# Minibinder design against mouse acyl-coenzyme A thioesterase 9

The target is the HotDog ACOT-type domain of mitochondrial acyl-coenzyme A thioesterase 9 from Mus musculus.

Target sequence: SYIEVLLPLGTDPELRDKYVTVQNTVRFGRILEDLDSLGVLVCYMHNHNHSTKMSPLSIVTVLVDKIDMCKHSLSPEQDIKFTGHVSWVGNTSMEVKMKMFQLHNDEKYWPVLDATFVMVARDSE

Starting binder sequence: MEAIRFTFRGRLFILFMSAKAAEELIELMKKDLELLKEANKKREKKGDDDEATKQIIRSNRILIQLMEAIIEGYEKLLEEEEEEQ

Structure prediction before any mutation:
């Protein structure tokens, strides 16, 4: 399976108001919230693929290990795309690698950020 | 190959998988959804208010909402396929 998250900052002014400051900069805290939600979903999908009768697991973020900016700044008026996948699995933890892209010249998504989150799965009981 | 489109907190998510995989996932999600809701109710009823418990409850609520949105998106996909027939 494969997951994309689209933030149409280029065409949705109400969404832009949630993500962009009056100084015309992107609120990184909102981006972190999106990455956390994506990480939870990615981990759930991974656990599904490895279990035929999976008990629900509580999945929590315990560490933002690394955030790499591939470019100096985020464009406040260009669409954002996120993707993610599990990159490593331990006994109770998973490493999720996520990529963020922005639309460039209305043609092509360019990488702007790489993130690595560490998620912990706990027993539902 | 199917594309389940769903909106969560104003963001568009797109989940790509085969039609068979989608059917199996949705069936499993409906079961998992009920178990997650019950587990969260038990944690809330127990009343532990430490930060680890609060974080688990919050994360489960996020996953529950995501699963509900995915199920709804799948149902819309099926409606679109019926209209094309």
């Amino acid at each position: 399976s494969y997951i994309e998250v689209l933030l149409p900052l280029g065409t949705d002014p109400e969404l832009r108001d949630k993500y962009v400051t009056v100084q015309n900069t992107v609120r990184f805290g909102r981006i972190l919230e999106d990455l956390d939600s994506l990480g939870v979903l990615v981990c759930y999908m991974h656990n599904h693929n490895h279990s035929t009768k999976m008990s629900p697991l509580s999945i929590v973020t315990v560490l933002v290990d690394k955030i790499d900016m591939c470019k100096h700044s985020l464009s406040p008026e260009q669409d954002i795309k996120f993707t993610g996948h599990v990159s490593w699995v331990g006994n109770t933890s998973m490493e999720v690698k996520m990529k963020m892209f922005q639309l460039h010249n209305d043609e092509k998504y360019w990488p702007v950020l790489d993130a690595t989150f560490v998620m912990v799965a706990r027993d539902s009981e | 190959m199917e594309a389940i489109r769903f909106t969560f907190r104003g963001r568009l998510f797109i989940l790509f998988m085969s039609a068979k995989a989608a059917e199996e996932l949705i069936e499993l999600m409906k079961k998992d959804l009920e178990l997650l809701k019950e587990a969260n109710k038990k944690r809330e009823k127990k009343g532990d208010d430490d930060e680890a418990t609060k974080q688990i409850i919050r994360s489960n609520r996020i996953l529950i909402q995501l699963m509900e949105a995915i199920i709804e998106g799948y149902e819309k996909l099926l409606e679109e396929e019926e209209e094309e027939q």

All structures and effects on binding described here are computed predictions, not laboratory measurements.

1. M29Y replaces a methionine in the binder's first helix that rests against target Y44. The variant is predicted to lose much of its affinity, and the starting binder remains the working design. No reliable complex emerges; the rigid ring may not fit where the flexible methionine does.

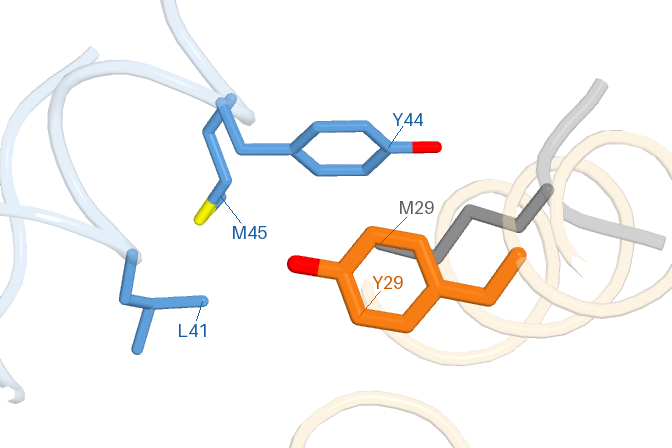
M29Y beside target L41, Y44 and M45, with the old side chain in gray, the new one in orange and target residues in blue. Here and below, any dashes link polar atoms that lie close in one sampled model; the description keeps to bonds found in a majority of the models.

2. L63R changes a second-helix leucine that touches target V40 and Y44. Predicted binding falls relative to the working design, and the change is dropped. The binder's placement becomes uncertain, plausibly because a charge is costly to bury in this hydrophobic patch.

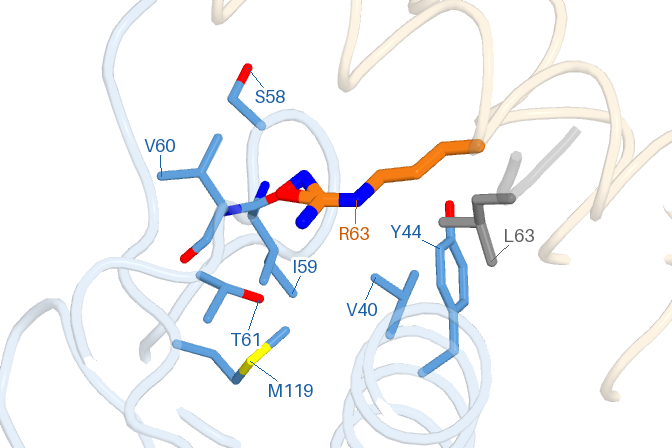
L63R among target V40, Y44, S58, I59, V60, T61 and M119.

3. This candidate combines L12I, I14M and M67Q. On the binder's second strand, L12 and I14 form backbone hydrogen bonds with target L6 and E4 respectively, while M67 in the second helix contacts target Y44. The prediction is a worse binder, which is set aside. It has no dependable pose, and either disturbed strand pairing or a polar group at position 67 could be responsible.

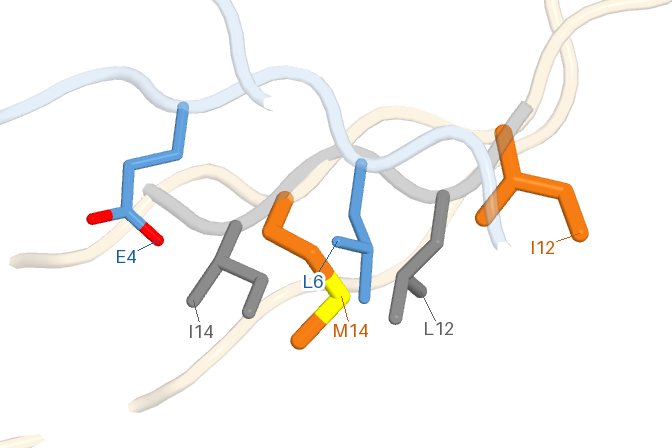
I14M and L12I with target E4 and L6.

4. L35H replaces a first-helix leucine lying against target P56. Computed affinity is about maintained, and the working design stays as it is. Histidine also reaches P56, suggesting some tolerance here, although binder I56 loses contact with target S58.

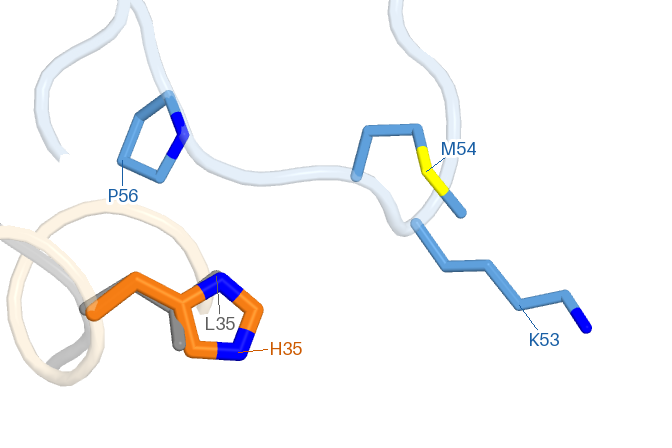
L35H near target K53, M54 and P56.

5. L12K changes the strand leucine that pairs with and leans on target L6. The variant gains greatly in predicted affinity and becomes the working design. K12 forms a salt bridge with target D12, which probably draws the strand into a new position. Binder I14 loses its backbone bond to target E4, and binder G10 gains one to target K18. Binder R11 trades packing against target L7 and D34 for L15, and approaches the like-charged target R30.

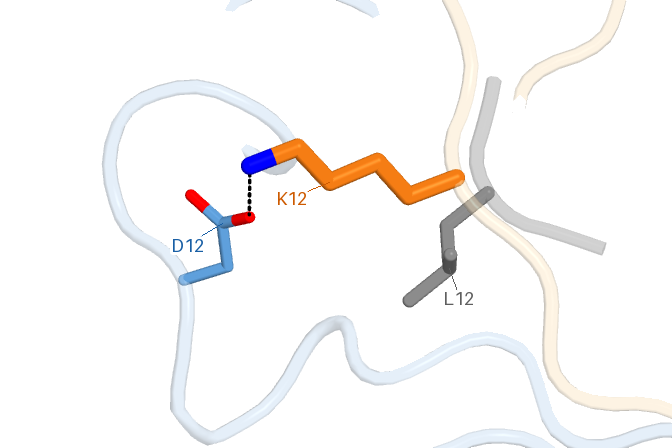
L12K and target D12, with the old binder laid onto the new pose.

6. R43E reverses the charge of a first-helix residue that touches target S124 and hydrogen-bonds to its backbone. The result for modelled binding is a gain, and the change is carried forward. E43 forms a salt bridge with target R122, so attraction probably replaces an unfavorable pairing of positive charges. Binder I62 also gains contact with target S37, while binder R11 loses a salt bridge to target E33.

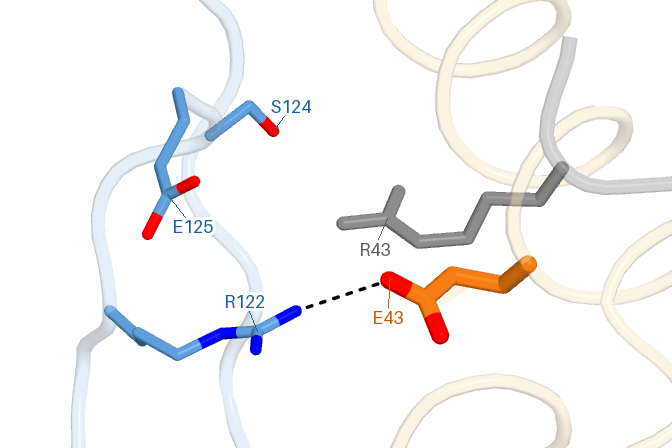
R43E with target R122, S124 and E125.

7. I62E replaces a second-helix isoleucine seated on target S37 and V40. The candidate is expected to bind less well and is not kept. The glutamate lies near target D36, suggesting repulsion on top of lost hydrophobic contact. Binder L63 also parts from target Y44, though binder R11 regains its bridge to target E33.

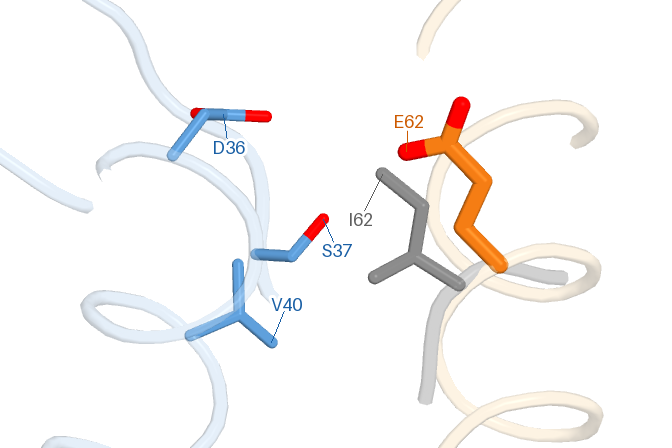
I62E beside target D36, S37 and V40.

8. K12N, M29I and D32W are made together. Binder K12 bridges to target D12, while M29 and D32 in the first helix touch target Y44, D32 with a hydrogen bond. Predicted affinity worsens sharply, and none of the changes is retained. The binder cannot be placed reliably. Losing the salt bridge and crowding Y44 are both plausible causes, which this candidate cannot separate.

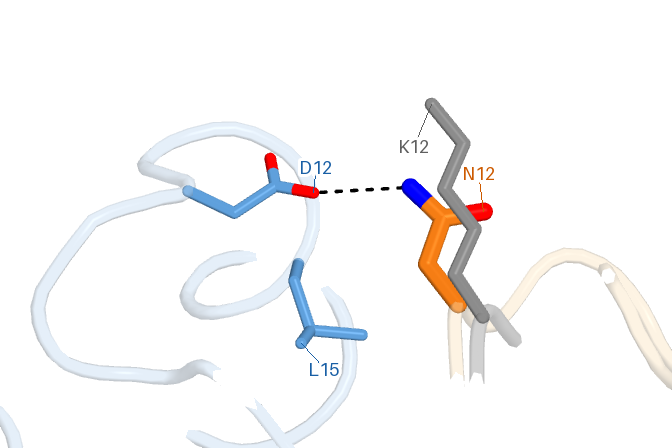
K12N with target D12 and L15.

9. D32M alone replaces the aspartate that contacts and hydrogen-bonds to target Y44. The variant suffers a large loss of predicted affinity, so D32 stays. No convincing bound arrangement is found. Methionine is a poor hydrogen-bond acceptor, which suggests that the polar link to Y44 matters.

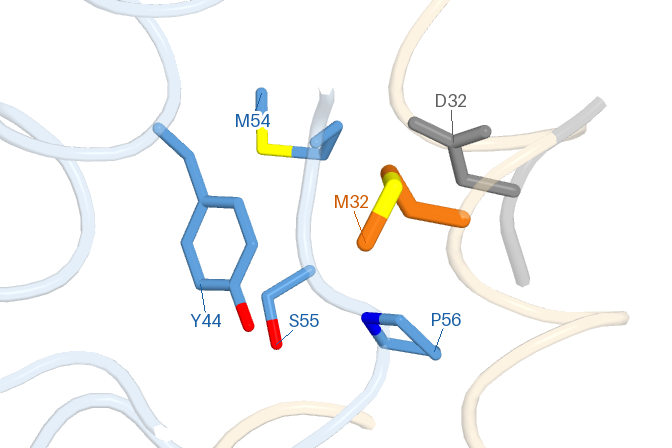
D32M near target Y44, M54, S55 and P56.

10. This candidate carries F16H, L35V and Q55Y. Strand residue F16 now pairs with the backbone of target E4 and lies against E4 and L6; binder L35 touches target P56, and Q55 in the second helix touches target V60. Computed binding shows a loss against the working design, which is unchanged. H16 keeps the backbone bond and L6 contact but no longer packs against E4. V35 still meets P56, Y55 contacts target V60 and T61 with a hydrogen bond to the T61 backbone, and binder R11 bridges to target E33. These contacts do not clearly explain the loss.

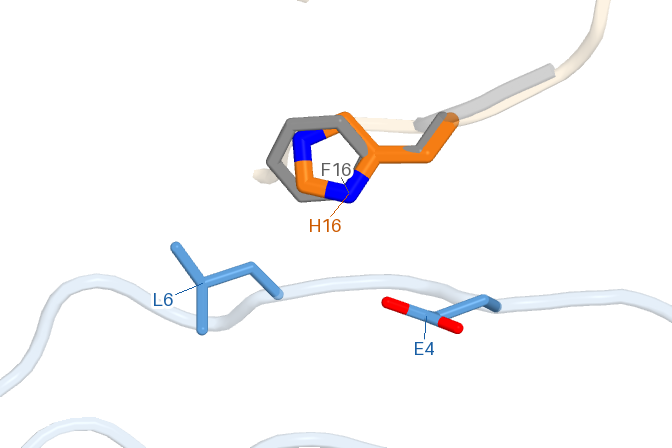
F16H with target E4 and L6.

11. K12L, M29I and L36D alter the binder's salt bridge to target D12 and its first-helix contacts with target Y44 and P56, respectively. This is predicted to be a far worse binder and is discarded. Its position on the target is unresolved. Removing the lysine probably contributes, but branching at 29 or charge at 36 could also hurt.

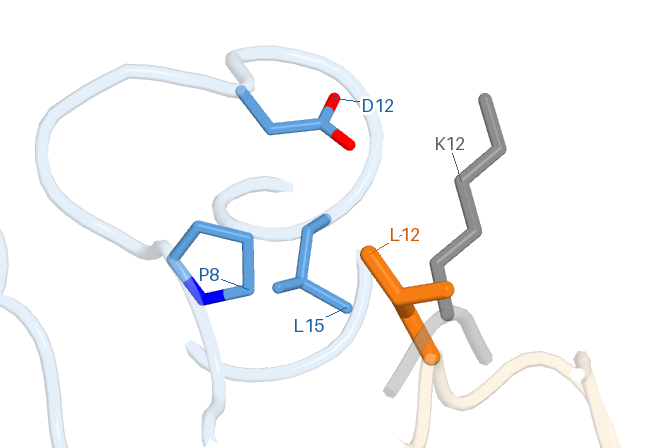
K12L near target P8, D12 and L15.

12. I56V shortens a second-helix side chain that touches target V60. Modelled affinity holds roughly level, and the working design keeps I56. The valine meets target I59 and R122 instead, and binder L15 gains contact with target I3, so the exchanges may balance out.

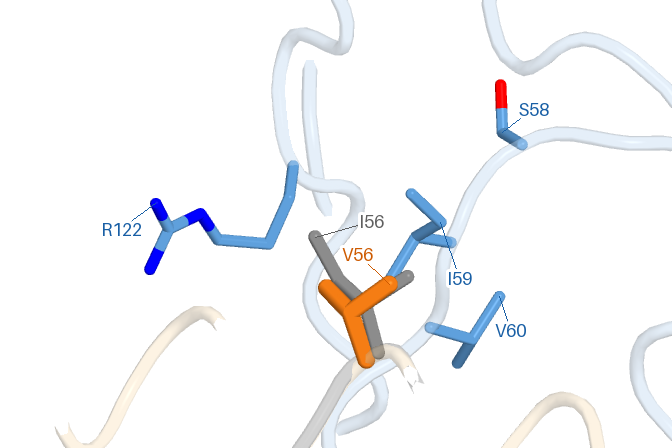
I56V among target S58, I59, V60 and R122.

13. K12E reverses the charge of the lysine paired with target D12. The variant loses heavily in predicted affinity and is rejected. E12 sits close to D12, turning attraction into likely repulsion, which supports the inference that positive charge is what helps here.

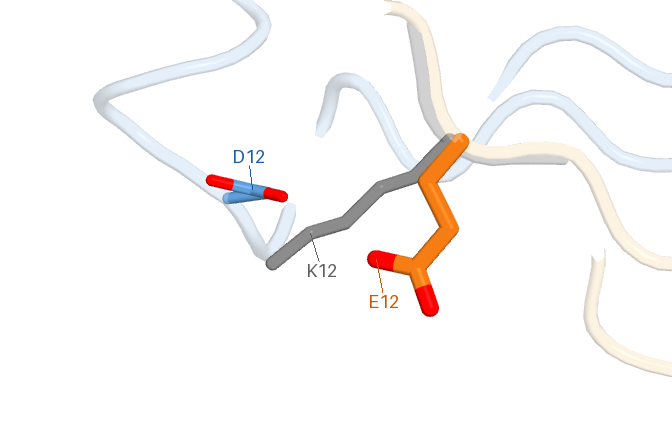
K12E and target D12.

14. L66E replaces a second-helix leucine resting on target S37. Predicted binding drops far below that of the working design, so L66 remains. There is no trustworthy pose to inspect, but a carboxylate probably suits the nearby nonpolar target V40 and L41 poorly.

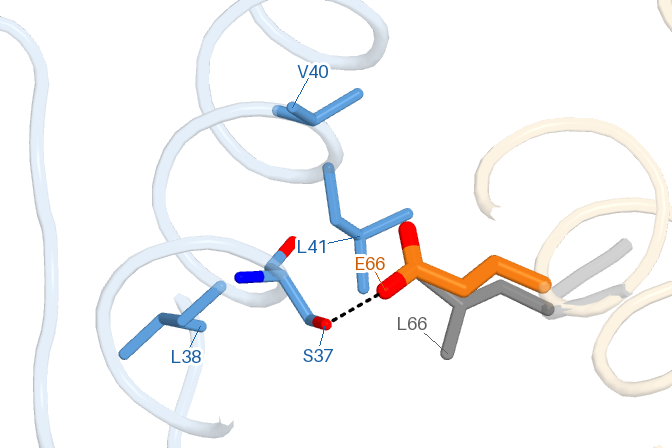
L66E beside target S37, L38, V40 and L41.

15. L35A, A39I and A52D come together. In the first helix, L35 contacts target P56, and A39 only grazes target P56 and S124; A52 in the second helix has no lasting target contact. The prediction is a better binder, and it becomes the working design. I39 settles against target L57, A35 just brushes it, and D52 makes no consistent contact. Binder D32 and L36 also reach L57, binder L28 gains a backbone hydrogen bond to target Y44, and binder L66 leaves target S37. Moving bulk one helical turn along may let the helix fit around L57, though no single change can be credited.

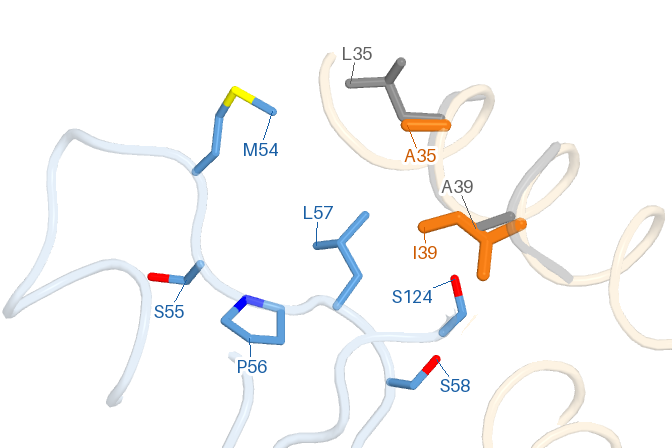
A39I and L35A with target M54, S55, P56, L57, S58 and S124.

16. This candidate combines I14L, D32S and K42S. Binder I14 now pairs with and leans on target L6, D32 hydrogen-bonds to target Y44 and touches Y44 and L57, and K42 in the first helix has no persistent target contact. Expected affinity is much worsened, and the changes are dropped. The complex is too uncertain to read, but losing D32 is a reasonable suspect given candidate 9.

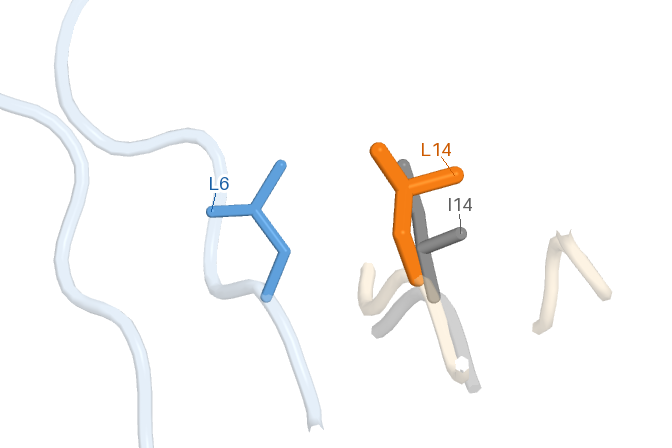
I14L and target L6.

17. F16V replaces the strand phenylalanine that bonds to the backbone of target E4 and lies against E4 and L6. The variant roughly keeps its predicted affinity, and the working design retains F16. Valine preserves those interactions, while binder I39 gains contact with target S124. An aromatic ring therefore seems unnecessary here.

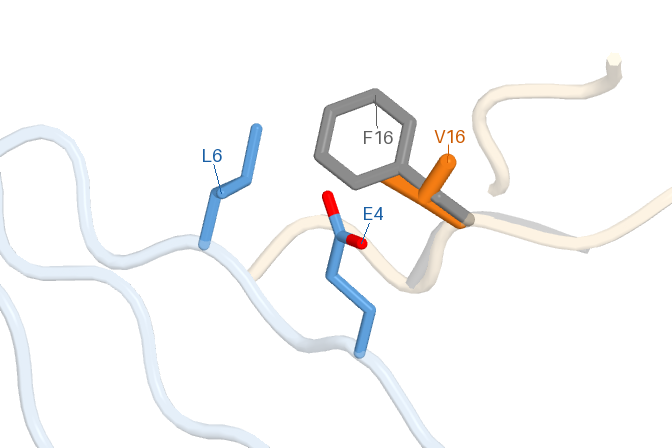
F16V with target E4 and L6.

18. M67L changes the second-helix methionine that contacts target Y44. Computed binding shows a large loss, so M67 stays. Leucine still touches Y44, but hydrogen bonds disappear between binder L28 and target Y44, binder Q55 and target T61, and binder S59 and target I59. Binder R11 regains its bridge to target E33. The branched side chain may shift how both helices sit on the target.

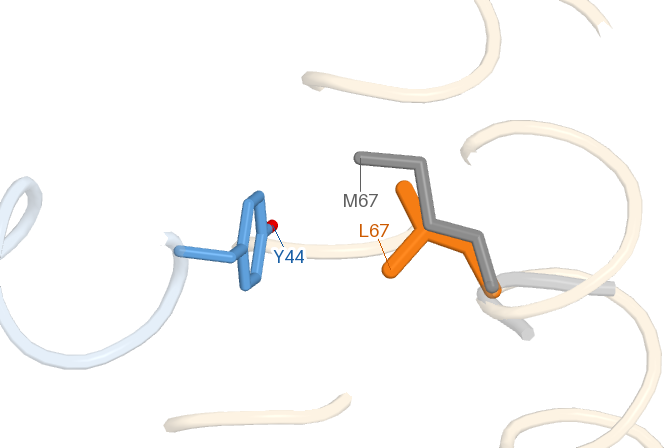
M67L and target Y44.

The best design overall is candidate 15, which carries L12K, L35A, A39I, R43E and A52D. It is predicted to bind far better than the starting binder, with a confidently modelled interface.

Final binder sequence: MEAIRFTFRGRKFILFMSAKAAEELIELMKKDLEALKEINKKEEKKGDDDEDTKQIIRSNRILIQLMEAIIEGYEKLLEEEEEEQ

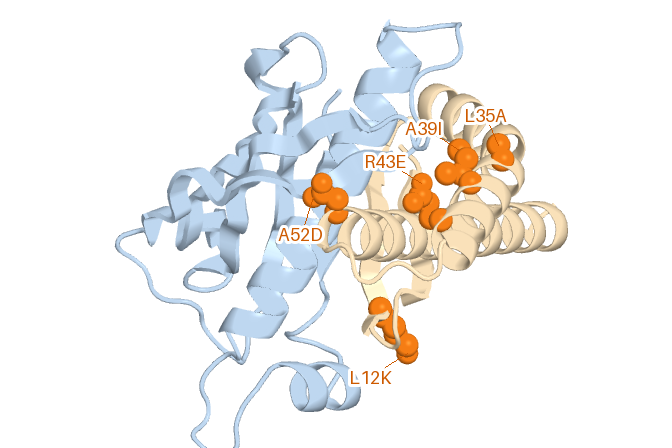
The whole final complex, with the target in pale blue, the binder in pale orange and side chains that differ from the start as orange spheres.

The predictions favor complementary charges: lysine at binder position 12 for target D12, and glutamate at 43 for target R122. Each is supported by a change made alone. Along the strand, binder I14 and F16 pair with the backbone of target L6 and E4, and valine serves about as well as phenylalanine at 16.

Around target Y44, they favor a hydrogen-bonding aspartate at binder position 32 and flexible methionines at 29 and 67. Near target L57, a small residue at binder position 35 with a larger hydrophobic one at 39 fares well, though only tested together and with A52D. The second helix does best with hydrophobic residues at 62, 63 and 66, while its polar Q55, S59 and N60 hydrogen-bond to target T61, I59 and S58.

The predictions argue against acidic residues at binder positions 12, 62 and 66, arginine at 63, tyrosine at 29 and methionine at 32. Shape appears to matter alongside hydrophobicity near target Y44, where even leucine in place of binder M67 is strongly disfavored.